Substitutions in a nanobody modelled against an NlpE C-terminal OB domain-containing protein

The target was an NlpE C-terminal OB domain-containing protein from Vibrionaceae, possibly represented by a single domain. Its site consisted mostly of loops, with some strand and helix, and mixed acidic side chains with aromatic and aliphatic ones. The binder was a 123-residue nanobody (VHH). All structures and binding effects were computational predictions, not experimental measurements.

Target sequence: MLTTRSRIKTVSLLFTFLLSACSSEPYVGETETMEGVYTWGHEVHSFQPCNTDKYYWVEGQDSVLKPLIEEASKLQAEQEEPYQPIYVKIKAEIEPQVTTGFAADYDGAIKILAVQESHSSVPKQCKAPL

Starting nanobody: QVQLVESGGGLVQAGGSLRLSCAASGRTSSIRAYGWFRQAPGKERESVAAIYAKIPITHYADSVKGRFTISRDNSKNTVYLQMNSLKPEDTAVYYCAARARLEDNPDGYIDYWGQGTQVTVSS

Folding the sequences together gives this model.
Amino acid sequence: MLTTRSRIKTVSLLFTFLLSACSSEPYVGETETMEGVYTWGHEVHSFQPCNTDKYYWVEGQDSVLKPLIEEASKLQAEQEEPYQPIYVKIKAEIEPQVTTGFAADYDGAIKILAVQESHSSVPKQCKAPL
Amino acid sequence: QVQLVESGGGLVQAGGSLRLSCAASGRTSSIRAYGWFRQAPGKERESVAAIYAKIPITHYADSVKGRFTISRDNSKNTVYLQMNSLKPEDTAVYYCAARARLEDNPDGYIDYWGQGTQVTVSS
Repeated sequence: MLTTRSRIKTVSLLFTFLLSACSSEPYVGETETMEGVYTWGHEVHSFQPCNTDKYYWVEGQDSVLKPLIEEASKLQAEQEEPYQPIYVKIKAEIEPQVTTGFAADYDGAIKILAVQESHSSVPKQCKAPL
Repeated sequence: QVQLVESGGGLVQAGGSLRLSCAASGRTSSIRAYGWFRQAPGKERESVAAIYAKIPITHYADSVKGRFTISRDNSKNTVYLQMNSLKPEDTAVYYCAARARLEDNPDGYIDYWGQGTQVTVSS
């Protein structure tokens, strides 16, 4: 008697493992929705995803980045302090790490494709390292 | 296995300046951020300033903005706190601190502490 049911269950377990084998971390070329902290200032163009040890050098088209840079500049002037954090939810493409210039000190690079949400109220899981 | 050693504390008159240094040794490549904390008698320890280990993002307590500057020299594994326009309320033991992680830190956990250096500002 062939155990066709056992083979179907084994195939189902394989599909489950294949789905579970999907990477939980972004990789180069991947487009992903992320939330985190955007920082712009002298020698800094940074995005740090919430709940991570990584910060990324930020690239993007001027039309996409301009509202964020303007918000950062406004906060810097109001607070009289550089590097004011901005919470963002973004659509971004993971890019190869840049190995020259200021970007070389970052853990990687992203290209921001769209800003879905931004505001100066930063959630607890995204606050600064100290 | 990181050691932090502060220096540069002392007695200074109000309006004066001091520069604190924090020499880091051991596995310093694991450090992601440095900071300065202070504790005045009868008060809880408070954050004063912070800096990322490799990029120049800095943060300051409101009470020290415009007067204090944190900086680092990675070739010397040293972090500095330049304190200008000192006030009697700046009197405290100042501690160098370091973290090996940048993740959120709601409980204020710090991986490494220095021994502290006394700063006394007289009027």

Numbering is sequential along each chain and does not follow an antibody scheme. Residues belong to the binder unless marked as the target's. Each round was built on and compared with the baseline, the best design up to that point.

1. A50M+P56I+I57Q altered CDR2, where A50 lay against target L130, P56 against target V44, and I57 against target T39 and V44. The predicted effect was unfavorable for binding. M50 additionally reached target P129, I56 moved to target H42 and E43, and Q57 added hydrogen bonds to target T39 and S46 and contact with target Y83. These gains may not have repaid the loss of proline's rigidity or the placement of a polar amide against valine.

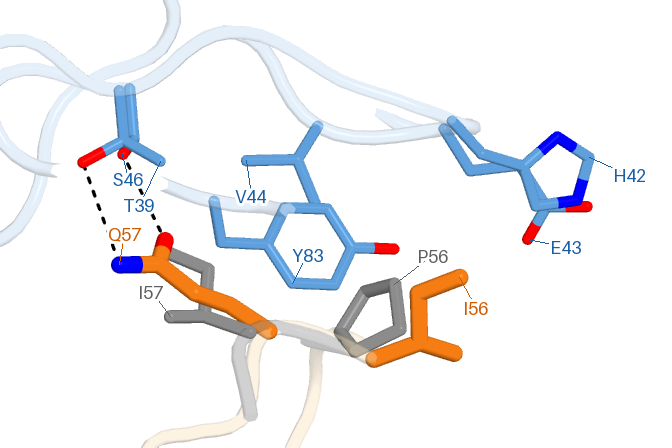
I57Q and P56I with target T39, H42, E43, V44, S46 and Y83; in close-ups, old side chains are gray, new ones orange and target residues blue. Dashes in these pictures mark polar contacts in a single prediction; the discussion ignores those that don't recur across predictions.

2. Y52F removed the hydroxyl from a CDR2 tyrosine that hydrogen-bonded to target Q48 and rested on target Y55 and P129. The binder ended up binding worse in the model. F52 kept the ring contacts but lost the hydrogen bond, suggesting that an aromatic ring in this pose benefited from a polar anchor.

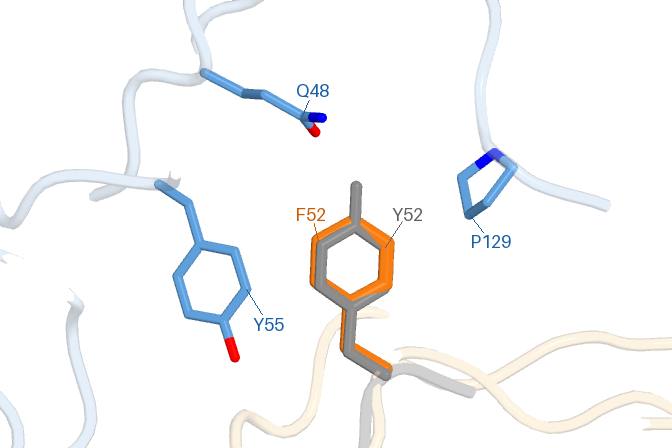
Y52F with target Q48, Y55 and P129.

3. E103P replaced a CDR3 glutamate that lay against target T52 and D53. Under this substitution, predicted affinity held steady, and the baseline was retained. P103 made no lasting contact. R32 gained a salt bridge to target D53 and A50 reached target P129, but A33 and A50 left target L130, and D107 approached the like-charged target E25. Gains and losses may have cancelled.

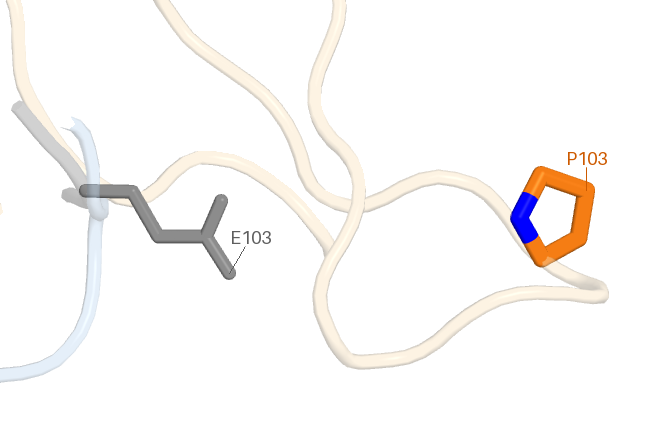
E103P, with the old binder laid onto the new pose and no target residue near enough to draw.

4. R32S+G35N+D104P spanned CDR1 and CDR3. R32 hydrogen-bonded to the backbone of target D53 and paired with target D107, G35 grazed target L130, and D104 touched target Q125. Modelled engagement was severely impaired, and no reliable binding geometry emerged. Serine cannot supply arginine's charge or reach, a plausible cause, although either accompanying substitution could have disturbed the fold.

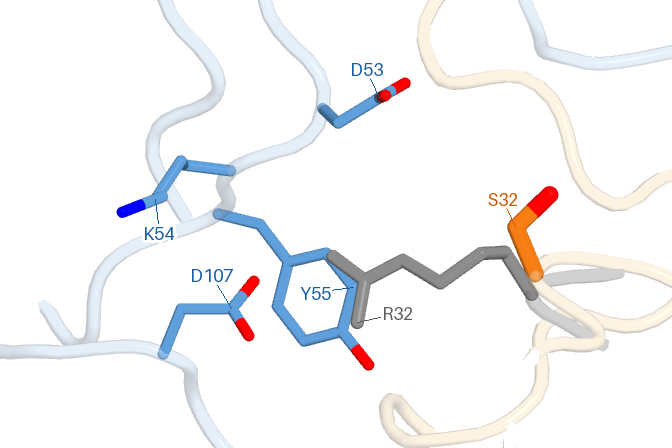
R32S, with the variant laid onto the earlier design's pose, beside target D53, K54, Y55 and D107.

5. L102P changed a CDR3 leucine whose backbone hydrogen-bonded to target Q48 and D53, and which also lay against target D53 and Y55. The computed effect on binding was unfavorable. P102 only brushed target D53, and A50 left target L130, although R32 gained a salt bridge to target D53. Proline lacks an amide hydrogen and restricts the backbone, so it probably suited this position poorly while the backbone was bonded to the target.

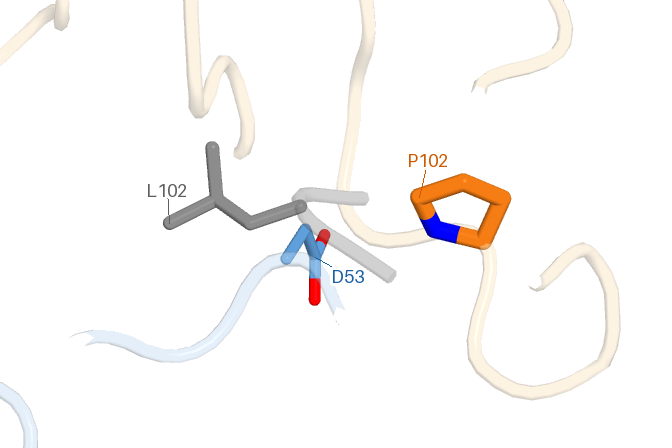
L102P beside target D53, with the old binder laid onto the new pose.

6. Y52P+K54R+D111I combined CDR2 and CDR3 substitutions. Y52 contacted target Q48, Y55 and P129, K54 lightly touched target Y55 and D105, and D111 had no persistent partner. The binder was predicted to bind better, and this variant became the baseline. In a shifted pose, P52 kept only target Y55, R54 formed a salt bridge with target D105, and I111 grazed target L130. I57 gained target Y55, A50 loosened from target L130, and R32 paired with target D53 while nearing the positive target K54. Better charge pairing may have made the bond to target Q48 dispensable, but no substitution could be credited alone.

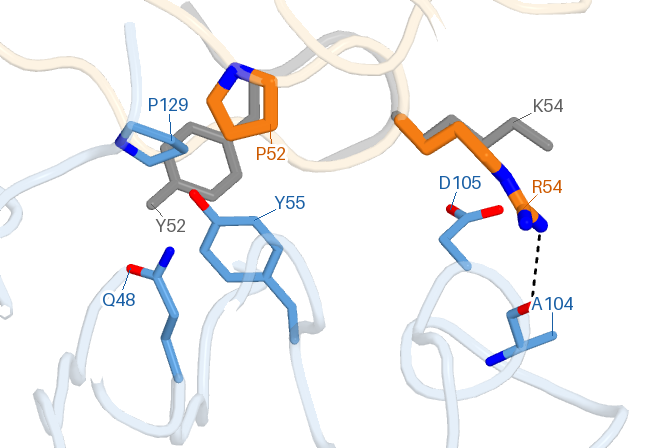
Y52P and K54R with target Q48, Y55, A104, D105 and P129.

7. P56L+I57M+P106K replaced P56, which rested on target V44, I57, which contacted target T39, V44 and Y55, and the CDR3 residue P106, which had no stable partner. Predicted affinity went down sharply. The pose moved, leaving L56 only loosely against target E43, V44 and Y83. M57 kept the isoleucine's contacts and added target Y83, while K106 remained unengaged. As in round 1, a more flexible pair at 56 and 57 may have fitted less well.

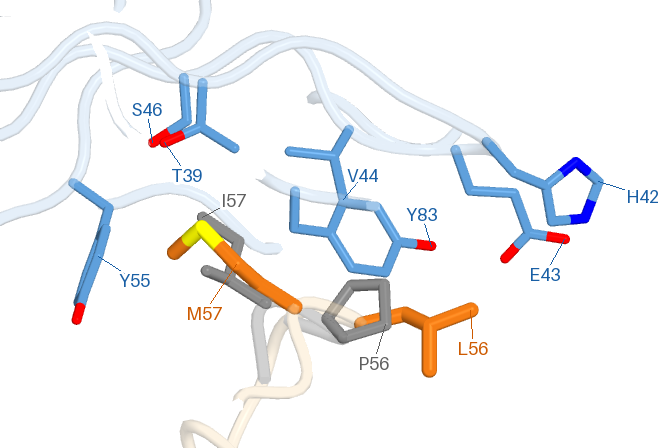
I57M and P56L with target T39, H42, E43, V44, S46, Y55 and Y83.

8. P56A+T58M+R99K involved P56 on target V44 and its neighbor T58 at the edge of target Y83. In CDR3, R99 lay along target D53, P129 and L130 and formed a salt bridge with that aspartate. Engagement was expected to be greatly impaired. The pose shifted, A56 made only glancing contact with target V44 and Y83, and M58 settled on target Y83. K99 kept the salt bridge and hydrogen-bonded to the backbone of target P129, but lost the packing. Weaker nonpolar contact at 56 and 99 was a possible explanation.

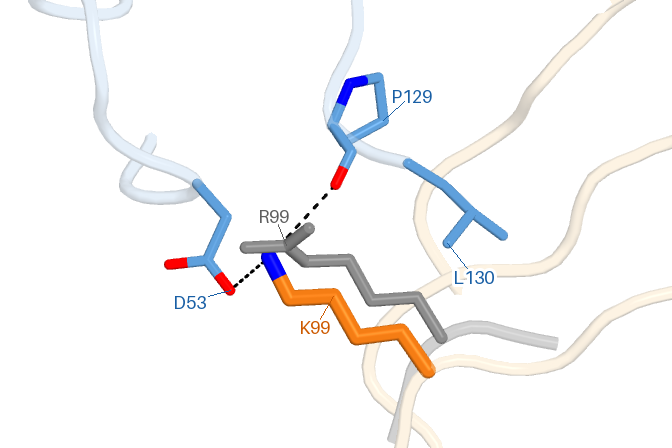
R99K with target D53, P129 and L130.

9. Y34F+G35D+I55T changed two CDR1 residues that skimmed target L130, and a CDR2 isoleucine seated against target Y55, D105 and Y106. The predicted effect was strongly unfavorable, with no dependable pose. Threonine offers less nonpolar surface to the target's tyrosines, and aspartate at 35 might have placed a charge in a confined space. These possibilities could not be separated.

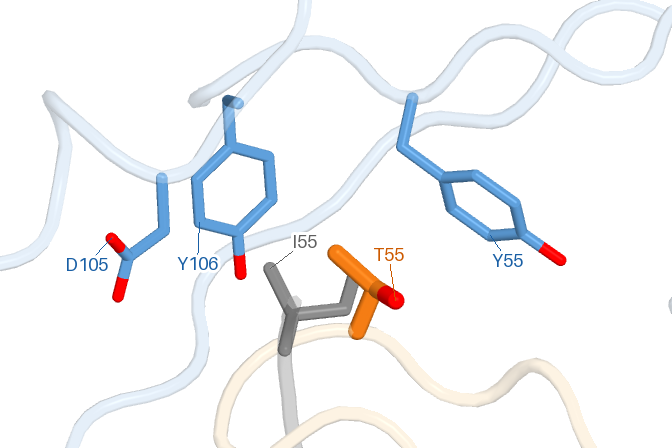
I55T with target Y55, D105 and Y106.

10. P52M+I55S+H59Q altered CDR2, where P52 touched target Y55, I55 contacted target Y55, D105 and Y106, and H59 lay against target A128. The binder ended up binding far worse in the prediction and could not be placed with confidence. A small polar residue at 55 again accompanied an unresolved complex, consistent with a need for hydrophobic bulk there, though losing P52 may also have mattered.

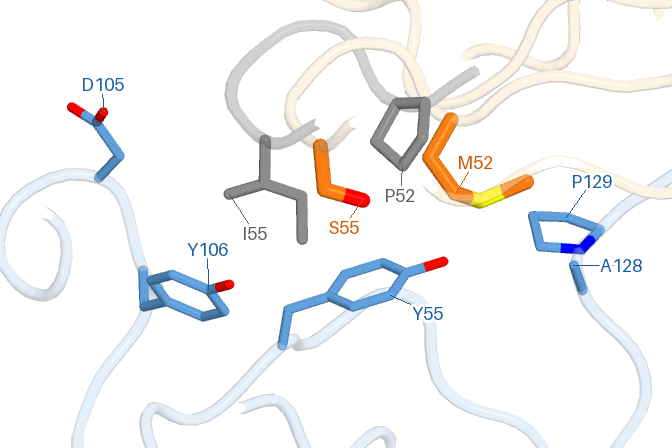
P52M and I55S with target Y55, D105, Y106, A128 and P129.

11. R32Q+G35S+P56F replaced R32, which paired with target D53 and D107, along with G35 near target L130 and P56 on target V44. Computed affinity fell steeply, and the pose was uncertain. Glutamine can hydrogen-bond but cannot form arginine's salt bridges. The larger residues at 35 and 56 were equally plausible contributors.

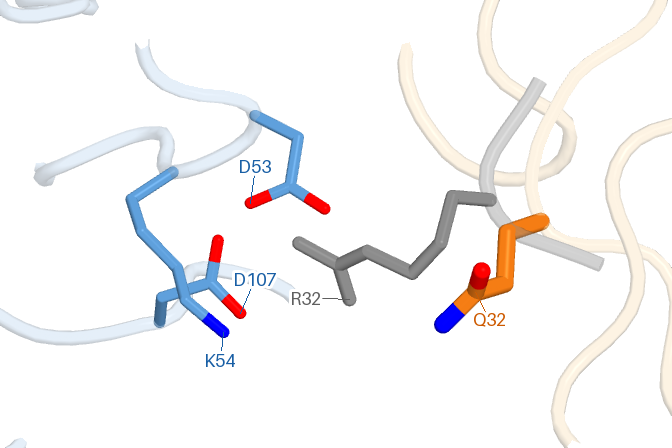
R32Q with target D53, K54 and D107.

12. R99L exchanged the arginine that lay along target D53, P129 and L130 and formed a salt bridge with the first of these. Predicted engagement was enhanced, and the variant became the baseline. L99 kept the packing without the salt bridge. This isolated substitution suggested that nonpolar contact mattered more here than charge, in keeping with round 8, where lysine preserved the charge but not the packing.

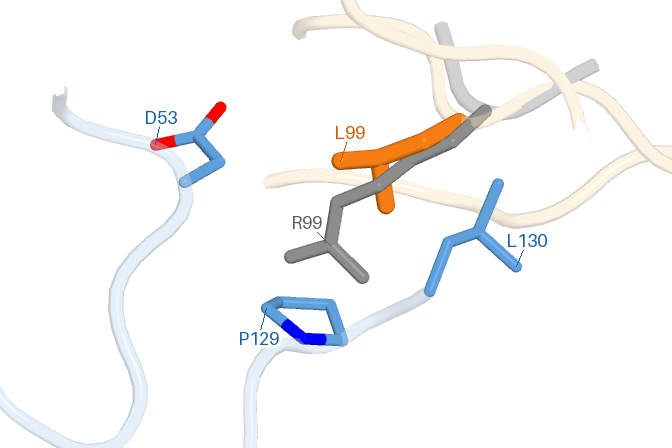
R99L with target D53, P129 and L130.

13. Y34W+L102P+G108E changed Y34, which lightly touched target L130, and two CDR3 residues without steady contacts in this baseline. The modelled effect was favorable for binding, and all three were carried forward. W34 still only grazed target L130, and P102 and E108 stayed unengaged, but R101 came to rest on target D53. The direct contacts explained little, so a change in loop shape was possible. Unlike in round 5, L102 had no backbone bonds to the target to lose, which may be why proline was now tolerated.

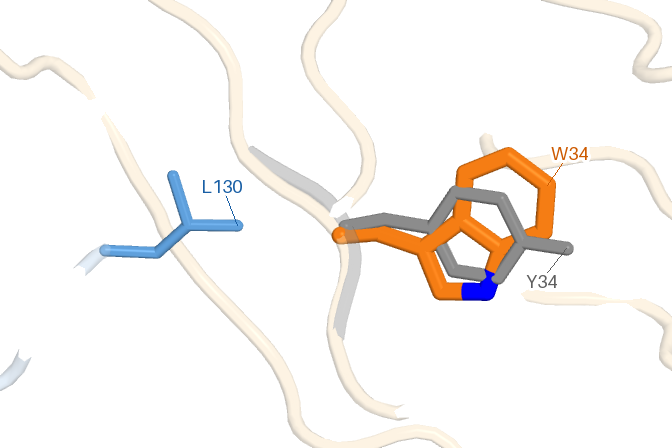
Y34W with target L130.

14. R32K+P52R+N105D replaced R32, which bonded to the backbone of target D53 and paired with target D53 and D107, P52 on target Y55, and the unengaged CDR3 residue N105. The binder was predicted to bind much worse. K32 retained only the salt bridge to target D53, R52 hydrogen-bonded to target Y55, and the new D105 found no partner. As the pose shifted, framework residues Y60 and K65 gained bonds to target E81, and K65 traded target Q84 for Q79, but R54 lost its packing on target D105 and I57 left target Y55. Lysine probably could not reproduce arginine's branched bonding, and a long residue at 52 may have displaced CDR2.

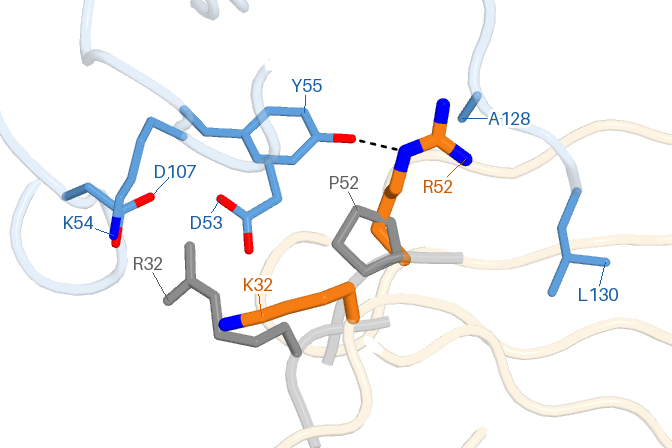
R32K and P52R with target D53, K54, Y55, D107, A128 and L130.

15. T58S removed a methyl group from a CDR2 residue at the margin of target P82 and Y83. Predicted affinity went down. S58 made the same faint contacts, so these did not explain the result. Threonine's branched side chain may have helped hold the local backbone in shape.

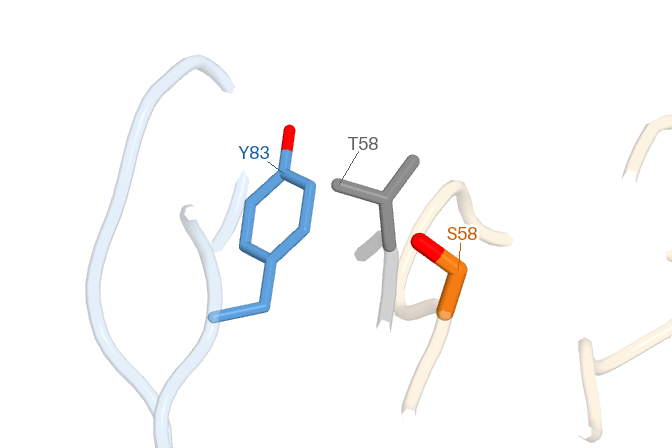
T58S with target Y83.

16. A50Y+P52F+H59D changed P52 on target Y55, together with A50 and H59, which brushed target L130 and Y83, respectively. Engagement was expected to be severely impaired, and no credible pose was obtained. The added aromatic rings may have crowded CDR2, while aspartate brought negative charge toward an already acidic site.

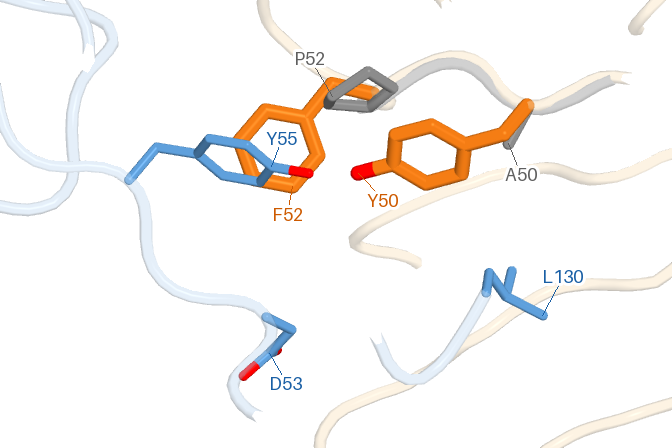
A50Y and P52F, with the variant laid onto the earlier design's pose, beside target D53, Y55 and L130.

The best design came from round 13 and carried Y34W+Y52P+K54R+R99L+L102P+G108E+D111I. It was predicted to bind far better than the starting nanobody, with a confidently modelled interface.

Final nanobody: QVQLVESGGGLVQAGGSLRLSCAASGRTSSIRAWGWFRQAPGKERESVAAIPARIPITHYADSVKGRFTISRDNSKNTVYLQMNSLKPEDTAVYYCAALARPEDNPDEYIIYWGQGTQVTVSS

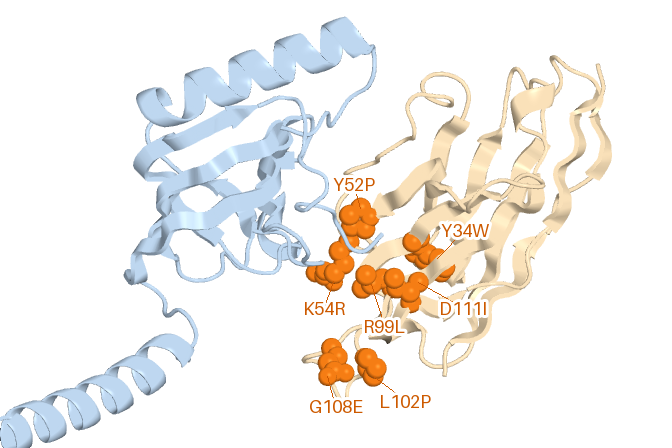
The whole final complex, with the target in pale blue, the binder in pale orange and side chains that differ from the start as orange spheres.

Overall, the predictions favored positive residues facing the target's aspartates: R32 at target D53 and D107, R54 at target D105, and R101 at target D53. R32 and R101 were accommodated despite lying near target K54. The remaining core was nonpolar. P52, I55, P56 and I57 covered target T39, V44, Y55 and Y106, while F37, L99, Y109 and I111 gathered around target P129 and L130. Framework residues K65 and G66 added hydrogen bonds at target Q79, E81 and Q84.

Single substitutions supported leucine over arginine at 99 and threonine over serine at 58. With less certainty, because the evidence came from combined substitutions, the predictions argued against replacing R32, G35, P56 or I57, placing small polar residues at 55, or exchanging P52 for a bulky side chain. They also disfavored proline at 102 while that backbone was bonded to the target. Additional contacts alone were a poor guide, and the predictions favored designs that kept the arginine pairing at 32 and the compact hydrophobic fit together.